User: The target is a DUF1902 domain-containing protein from Candidatus Competibacteraceae.

Target sequence: MTTLEIRAIWDDEAQVWYSVSDEVPGLCVEARTLDELIDIATALTPELLEANRMTPVDPVQLHITAERTTLAKAA

Starting antibody Fv: VH: EVQLLESGGGLVQPGGSLRLSCAVSGISKSLRSMNWVRQAPGKGLEWIGIIFLSGQTSYATWAKGRFTISRDNSKNTVYLQMNSLRAEDTAVYYCARGEVFGYSGNSLDLWGQGTLVTVSS VL: DIQMTQSPSSVSASVGDRVTITCQSSPSSSSLSVSWYQQKPGKAPKLLIYEASNLYSGVPSRFSGSGSGTDFTLTISSLQPEDFATYYCGGYYQITLWATFGGGTKVEIK

Predicted structure:
């Protein structure tokens, strides 16, 4: 099992999630929801690895970490 | 309302360099994925390249090596550095924002008014 | 190497006519996103259709898009005087992060 790391980052001004990954070169996903980002990244990663001649012999899984900062206000 | 405004166009000699700016203004200062597109007089649209929120860039093959896209988020501005300019680079240069629609591609929903670059001896 | 071949290069039509413009991509790709744009002289382009068939906000319903794979169509169901413009298809390939435009179609009102 080959595990590839992807960071999903929320940009509050742009109101989208965007991906950062050194292990999946060419992965430039921007999406309105985290679920959409995960779906797109999952679909694109095999094609990107093949295009970069990096296809592993083992099955691939994605480890996705997400970060978002938000305000909490007292009622 | 978000607006894009290009600037920095003008007359330049062949072989010269020029830096164009695209300022984002209005209620939202969002610098999503930003594209540069040009249009020579009387001709069609020609994509130059894109810069993503991650800072990654991609360019048309003909633009690689001569044109560089960068961004300065503190100024809400994207730049196009053009080097080794030729007569065929004469065009109106637009910046355009790439919008995200669901599983979206790069649909350019917001365009600036354009800035004219003329390369002439 | 990615191309969007647009036809016809021009159309002359009367108010009320149905106008059809086509765009063909090469190569085909499941990661291709197609958009349609309208441009009037001296103005920046405006987005009409995104992801082949979705009408952008504020665009009149007489505009529609269709197609998949390699063949895409913009249709104006009943041409109006304000539809005199040049139309472009645009393609974006998510895998290569590369975009391109068709050559344009000038629509002239008789």
């Amino acid at each position: 099992m080959t595990t590839l790391e992807i960071r999903a980052i929320w940009d509050d001004e742009a109101q989208v999630w965007y991906s950062v990954s050194d292990e999946v070169p060419g992965l430039c996903v921007e999406a309105r929801t985290l679920d959409e980002l995960i779906d797109i990244a999952t679909a694109l990663t095999p094609e990107l690895l093949e295009a970069n001649r990096m296809t592993p012999v083992d099955p691939v899984q994605l480890h996705i970490t997400a970060e978002r900062t938000t305000l909490a206000k007292a009622a | 309302e978000v607006q894009l405004l290009e600037s920095g166009g003008g007359l330049v000699q062949p072989g010269g360099s020029l830096r164009l700016s695209c300022a984002v203004s209005g209620i939202s200062k969002s610098l999503r994925s930003m594209n540069w597109v040009r249009q020579a007089p009387g001709k069609g649209l020609e994509w130059i390249g894109i810069i993503f929120l991650s800072g990654q860039t991609s360019y048309a093959t003909w633009a690689k090596g001569r044109f560089t896209i960068s961004r300065d988020n503190s100024k809400n501005t994207v730049y196009l550095q053009m080097n080794s300019l030729r007569a065929e680079d004469t065009a109106v240069y637009y910046c355009a924002r790439g919008e995200v629609f669901g599983y979206s591609g790069n649909s350019l929903d917001l365009w600036g008014q354009g800035t004219l670059v003329t390369v002439s001896s | 190497d990615i191309q969007m071949t647009q036809s016809p290069s021009s159309v002359s039509a009367s108010v009320g006519d149905r106008v059809t413009i086509t765009c063909q991509s090469s190569p085909s790709s499941s990661s291709l996103s197609v958009s349609w744009y309208q441009q009037k002289p001296g103005k920046a382009p405006k987005l009409l259709i995104y992801e082949a068939s979705n009408l952008y906000s504020g665009v009149p319903s007489r505009f529609s898009g269709s197609g998949s794979g390699t063949d895409f169509t913009l249709t104006i169901s009943s041409l109006q005087p304000e539809d005199f413009a040049t139309y472009y298809c645009g393609g974006y390939y998510q895998i290569t992060l590369w975009a391109t435009f068709g050559g344009g179609t000038k629509v002239e009102i008789k």

Expert: All structures and binding effects discussed here are computed predictions, not measurements.

User: Numbering sequentially along each chain, what happens with heavy-chain L53K and G102S?

Expert: This candidate underperforms its parent, the starting design, by a wide margin in silico. In the parent, heavy-chain L53 rests against target D11, Y18 and E30, and its backbone hydrogen-bonds to E30. Heavy-chain G102 only grazes target R32 and E36. The edited antibody has no reliable predicted placement, so its contacts are unknown and neither edit can be singled out.

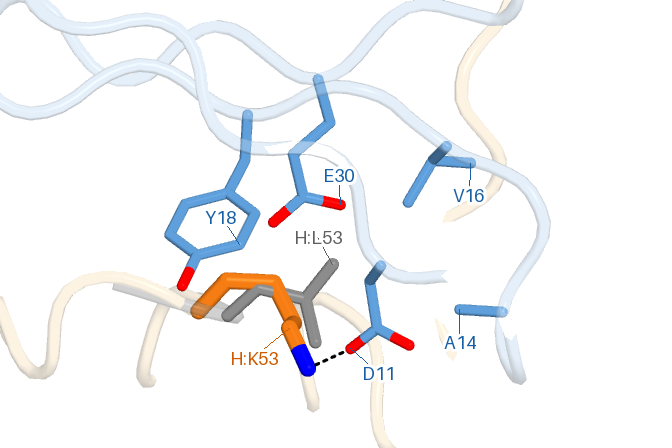
Heavy-chain L53K beside target D11, Y18 and E30, with the old side chain gray, the new one orange and target residues blue. Only one of the repeated predictions is pictured each time, with dashes for its possible hydrogen bonds; a bond that most other predictions lack is treated as absent in the text.

User: What about heavy-chain L53K with G102D?

Expert: It also falls far below the parent in silico. Heavy-chain K53 keeps the leucine's contacts and adds a salt bridge to target D11, while heavy-chain D102 finds no steady partner. Heavy-chain R32 gains target V16, but heavy-chain S54 loses target Y18, heavy-chain V100 loses target A31, and light-chain Q94 loses its hydrogen bond to the target C28 backbone. One new charge pair apparently cannot offset these scattered losses.

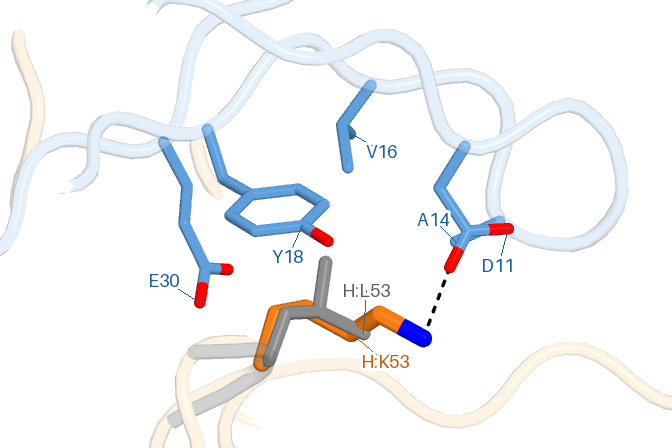
Heavy-chain L53K among target D11, V16, Y18 and E30.

User: How do heavy-chain S30R and S33Y fare?

Expert: They underperform badly in silico. The parent's heavy-chain S30 sits against target A14, and heavy-chain S33 hydrogen-bonds to target E30. Two bulky replacements may crowd CDR-H1 against the target, though there is no dependable model of the complex to confirm it.

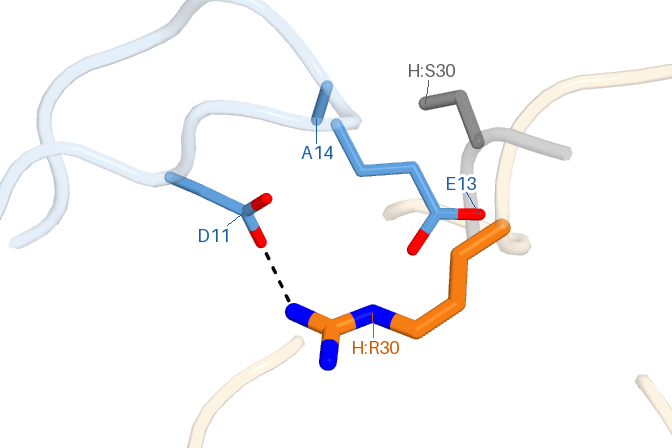
Heavy-chain S30R near target D11, E13 and A14.

User: And heavy-chain S33L with S54T?

Expert: The parent far outperforms this candidate in silico. Leucine lacks the hydroxyl that heavy-chain S33 offers target E30, and threonine adds a methyl group where heavy-chain S54 meets target Y18. Either could matter, but the candidate's position on the target is unresolved.

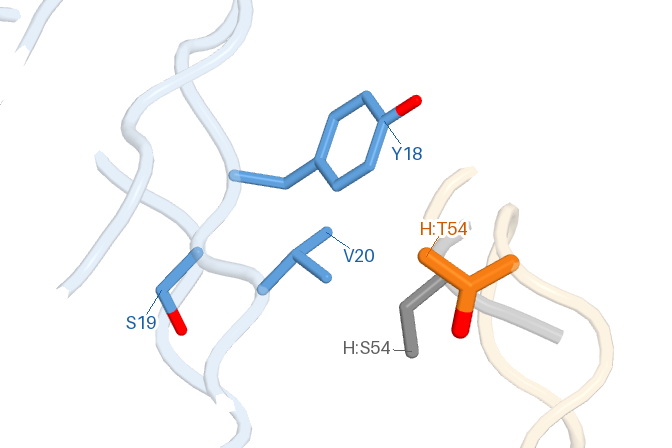
Heavy-chain S54T laid onto the parent's pose, with target Y18, S19 and V20.

User: What does heavy-chain Y103G do?

Expert: It performs about level with the parent in silico and is not carried forward. Heavy-chain Y103, in CDR-H3, lies against I40 on a target helix, whereas glycine only brushes target E30, E36 and I40. Neighboring heavy-chain S104 takes up the contact with target I40, which may compensate for the missing ring.

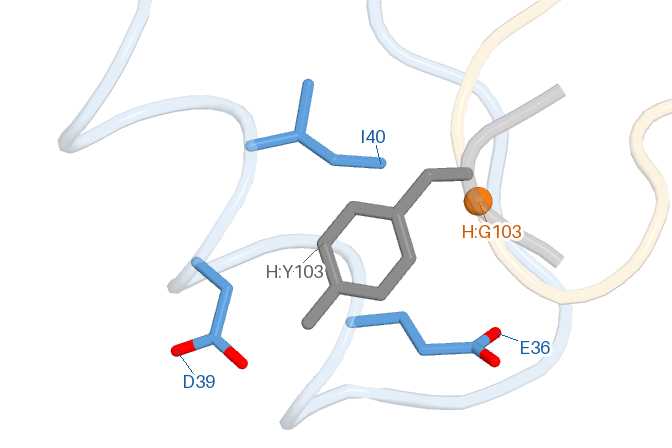
Heavy-chain Y103G facing target E36, D39 and I40.

User: What about heavy-chain L53G and V100G?

Expert: This pair underperforms heavily in silico. It removes the leucine lying against target D11, Y18 and E30, along with the valine against target E30 and A31. No trustworthy complex emerges. Lost packing on the target's strands and added loop flexibility are both plausible causes.

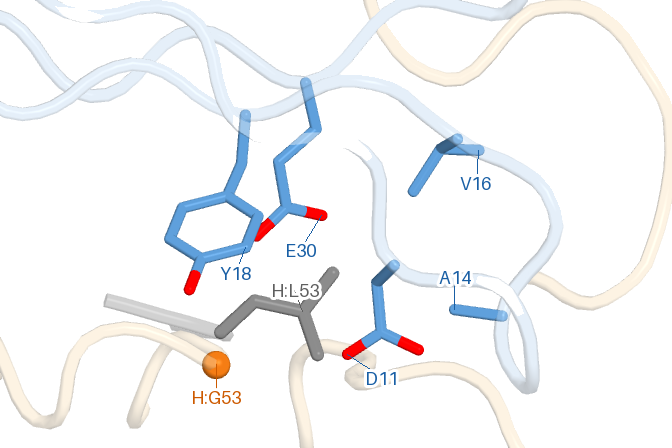
Heavy-chain L53G laid onto the parent's pose, with target D11, Y18 and E30.

User: How about heavy-chain S28N with L53I?

Expert: The result is roughly a tie in silico, so the parent stays. Heavy-chain S28 only skims target E13, and asparagine there makes no lasting contact. Heavy-chain I53 loses target D11 but retains Y18, E30 and the backbone hydrogen bond, suggesting that the D11 contact is dispensable.

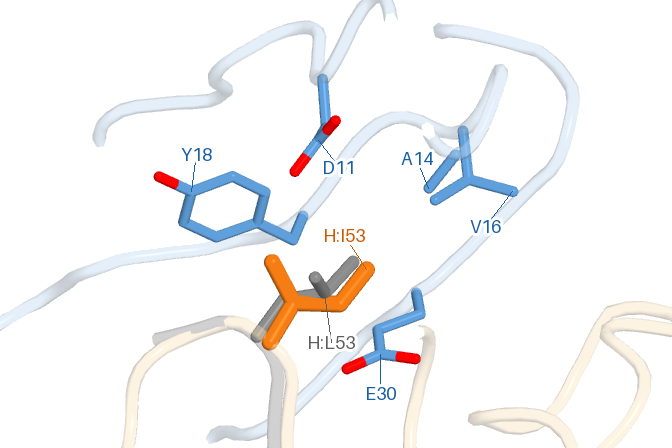
Heavy-chain L53I beside target D11, Y18 and E30.

User: And heavy-chain S28Y with L53M?

Expert: This candidate about matches the parent in silico and is not kept. Heavy-chain Y28 touches target E13 as faintly as serine does. Heavy-chain M53 preserves the leucine's contacts and also reaches target V16. The position seems to tolerate several medium-sized hydrophobic side chains.

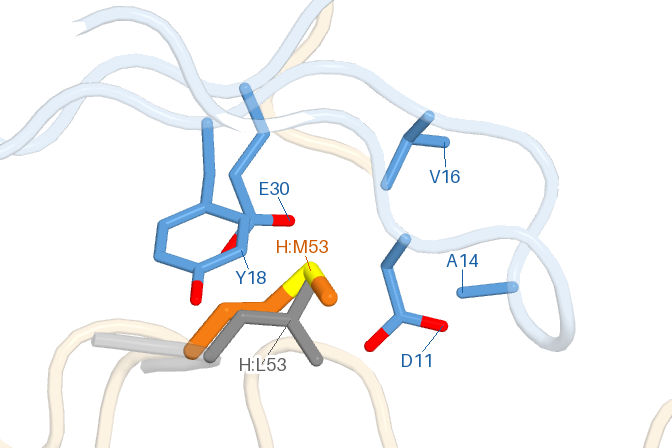
Heavy-chain L53M among target D11, V16, Y18 and E30.

User: What happens with heavy-chain R32N and light-chain I95D?

Expert: The candidate outperforms the parent in silico, and both edits carry forward. Heavy-chain R32 lies against target A14 and hydrogen-bonds to its backbone, while asparagine hardly reaches it. Light-chain I95, in CDR-L3, contacts L44, E47 and L48 on a target helix; aspartate gives up that packing and puts a negative charge near E47. Heavy-chain Y103 does gain target E36, but the edited sites themselves look less favorable, so the contacts do not explain the gain.

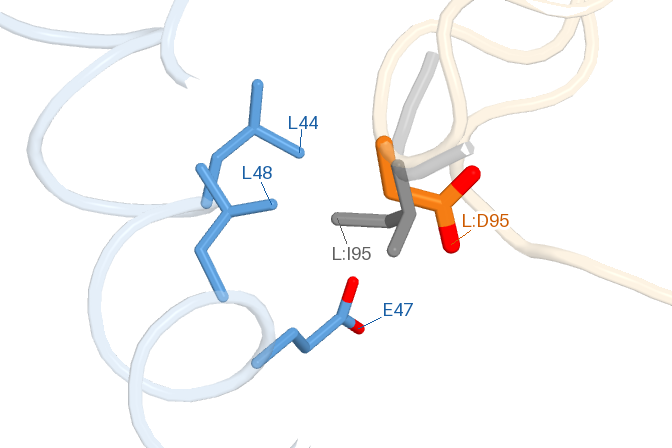
Light-chain I95D facing target L44, E47 and L48.

User: From that parent, what about heavy-chain N32V and S33K?

Expert: They underperform sharply in silico. Heavy-chain V32 trades a faint touch on target A14 for packing against V16. Heavy-chain K33 replaces the serine's hydrogen bond to target E30 with a salt bridge and a backbone hydrogen bond. However, heavy-chain L53 loses target A14, and heavy-chain Y103 loses target E36 and a hydrogen bond to D39. Accommodating the new side chains may displace the neighboring loops.

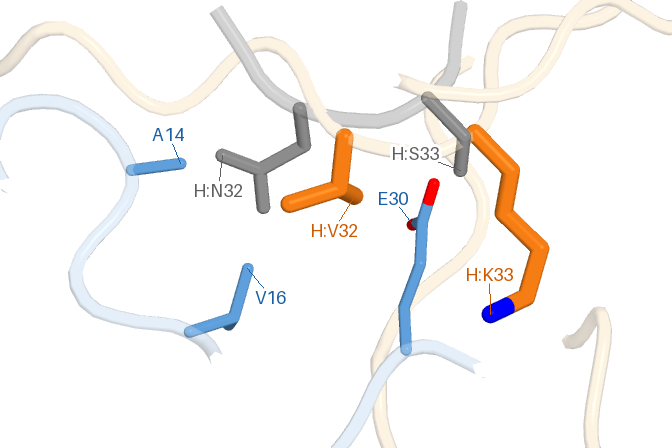
Heavy-chain S33K and N32V with target A14, V16 and E30.

User: What does light-chain Q94L do?

Expert: It outperforms the parent in silico and becomes the new parent. Leucine gives up the glutamine's hydrogen bond to the target C28 backbone but stays against target L44, a natural hydrophobic partner. CDR-H3 contacts change too: heavy-chain V100 gains target R32, heavy-chain G102 forms a backbone-to-backbone hydrogen bond with that arginine, and heavy-chain Y103 leaves target D39 and gains A31. Part of the benefit may therefore be indirect.

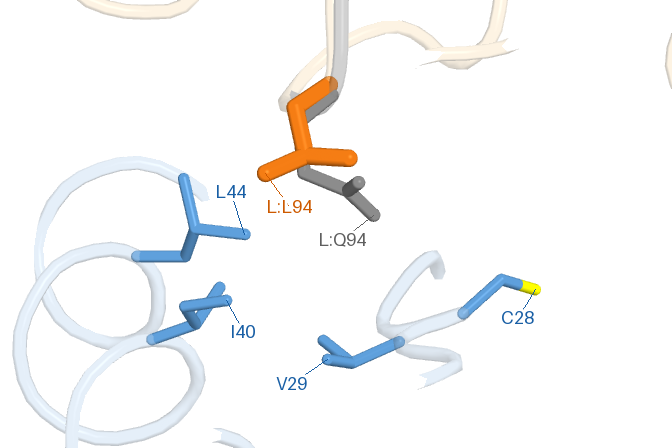
Light-chain Q94L near target C28, I40 and L44.

User: How do heavy-chain N32R and light-chain D95V fare?

Expert: Together they underperform by a large margin in silico. The arginine restores a hydrogen bond to the target A14 backbone, and the valine replaces a close like charge with packing on target E47 and L48. Yet the newly gained CDR-H3 contacts with target A31 and R32 disappear, which may outweigh both local gains.

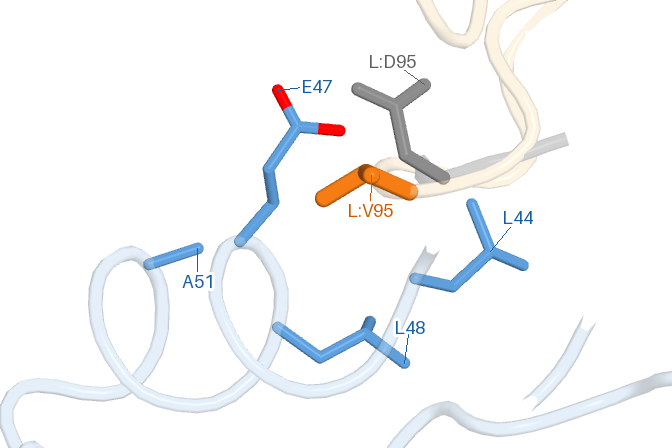
Light-chain D95V beside target L44, E47, L48 and A51.

User: And light-chain D95V alone?

Expert: It too greatly underperforms in silico, and its placement on the target is uncertain. This isolates a predicted preference for aspartate over valine at light-chain position 95. The aspartate's closeness to negatively charged target E47 offers no explanation for it.

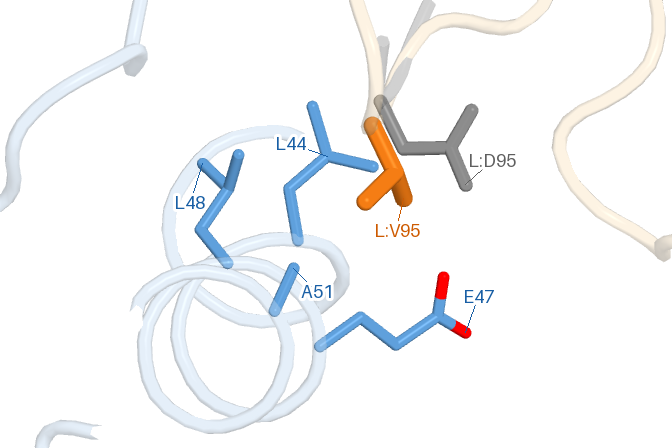
Light-chain D95V with target E47, L48 and A51.

User: What about heavy-chain Y103F with light-chain D95V?

Expert: In silico, the parent outperforms this pair by far. Heavy-chain Y103 contacts target A31, E36 and I40, whereas phenylalanine here only grazes I40. Light-chain V95 meets target E47 and L48, and light-chain S31 gains a hydrogen bond to target E47. Meanwhile heavy-chain V100 and G102 lose target R32, and heavy-chain S104 loses its backbone pairing with target E30. Since the valine is damaging alone, the drop cannot be pinned on phenylalanine.

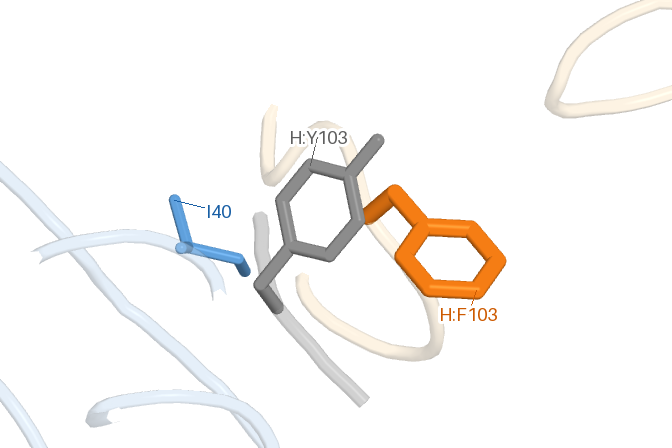
Heavy-chain Y103F near target I40, with the parent laid onto the new pose.

User: How about heavy-chain G98V with Y103F?

Expert: This candidate outperforms the parent in silico, so both edits are kept. Heavy-chain F103 lies against target E36 and I40, though without the tyrosine's contact with A31, and heavy-chain S104 gains packing on target E30. Neither glycine nor valine at heavy-chain position 98 steadily touches the target. Valine might stiffen CDR-H3, but the two edits' contributions cannot be separated.

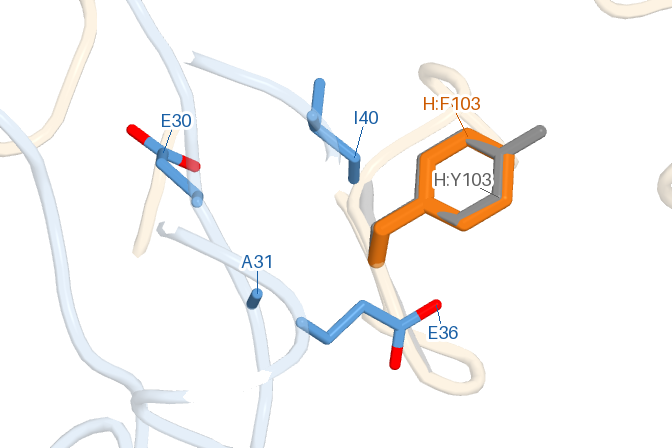
Heavy-chain Y103F among target E30, A31, E36 and I40.

User: What does light-chain S31E do?

Expert: Performance is essentially unchanged in silico, and the parent stays. This CDR-L1 serine lightly touches target L44 and E47. Glutamate settles against L44 but brings its negative charge near E47, so the effects may cancel.

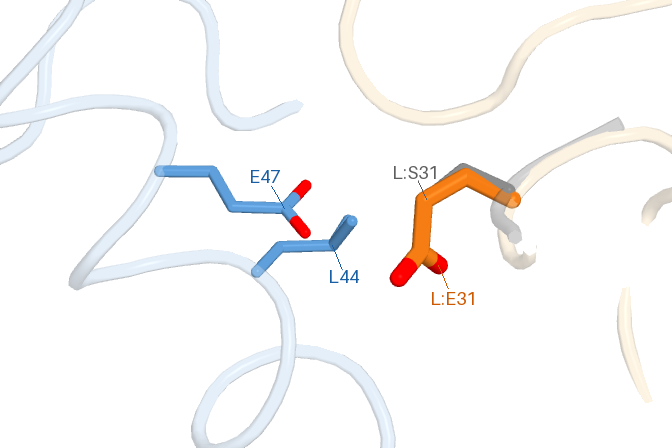
Light-chain S31E facing target L44 and E47.

User: And heavy-chain S104R with light-chain L97F?

Expert: They underperform severely in silico. Heavy-chain S104 sits against target E30, backbone bonded to backbone, while light-chain L97 rests on target C28. Larger side chains may not fit these close approaches, although the prediction gives no reliable arrangement to check.

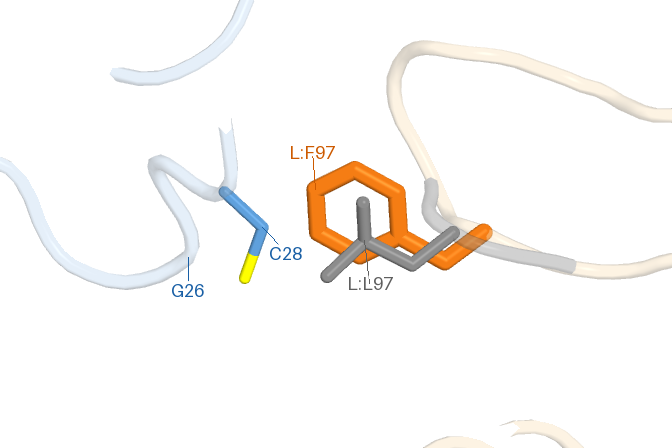
Light-chain L97F near target G26 and C28.

User: What happens with heavy-chain S54P?

Expert: It underperforms the parent by a wide margin in silico. The serine contacts target Y18, and with proline no credible complex is predicted. Proline restricts the backbone and removes its amide hydrogen, which could distort CDR-H2 beside the hydrogen bond from heavy-chain L53 to target E30.

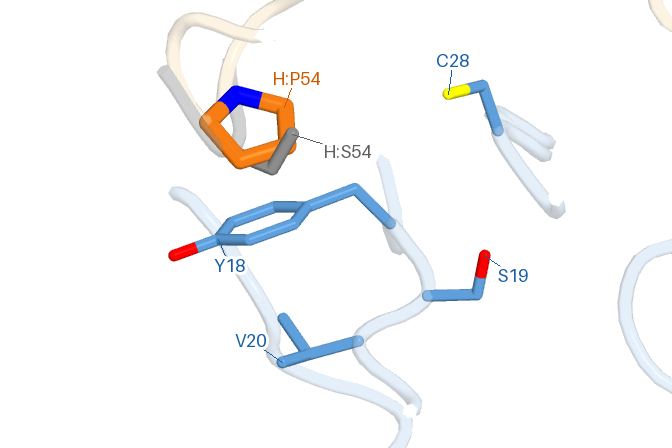
Heavy-chain S54P beside target Y18, S19, V20 and C28.

User: Which design is best overall?

Expert: The one carrying heavy-chain R32N, G98V and Y103F with light-chain Q94L and I95D. It far outperforms the starting design in silico, and its interface is confidently predicted.

Final sequence: VH: EVQLLESGGGLVQPGGSLRLSCAVSGISKSLNSMNWVRQAPGKGLEWIGIIFLSGQTSYATWAKGRFTISRDNSKNTVYLQMNSLRAEDTAVYYCARVEVFGFSGNSLDLWGQGTLVTVSS VL: DIQMTQSPSSVSASVGDRVTITCQSSPSSSSLSVSWYQQKPGKAPKLLIYEASNLYSGVPSRFSGSGSGTDFTLTISSLQPEDFATYYCGGYYLDTLWATFGGGTKVEIK

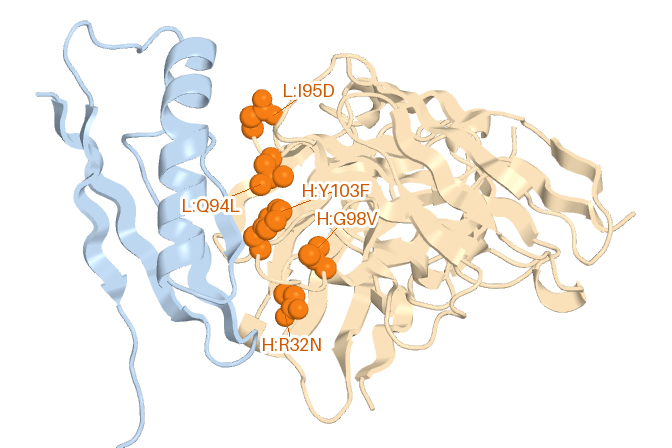
The whole final complex, with the target pale blue, the binder pale orange and side chains that differ from the start as orange spheres.

User: What does this target want from a binder?

Expert: The predictions favor a close fit around target E30, with hydrogen bonds from heavy-chain S33 and the backbones of heavy-chain L53 and S104. Heavy-chain position 53 suits leucine, isoleucine or methionine against target Y18, with serine next to it at 54. Heavy-chain F52 and Q56 and light-chain L97 cover target C28.

They also favor CDR-H3 engaging target R32 through a salt bridge from heavy-chain E99, packing from V100 and a backbone hydrogen bond from G102. Heavy-chain F103 covers target E36 and I40, although glycine is tolerated there in the starting design. In the light chain, the preferences are leucine at 94 against target L44 and aspartate at 95, despite nearby target E47.

The clearest edits to avoid are light-chain D95V and heavy-chain S54P, each predicted to be harmful alone. Larger residues at heavy-chain 33 or 104 or light-chain 97, lysine or glycine at heavy-chain 53, and replacements for heavy-chain V100 or G102 also look unfavorable, though that evidence comes only from paired edits. Where a new salt bridge comes with lost contacts in neighboring loops, the predictions favor keeping the existing fit.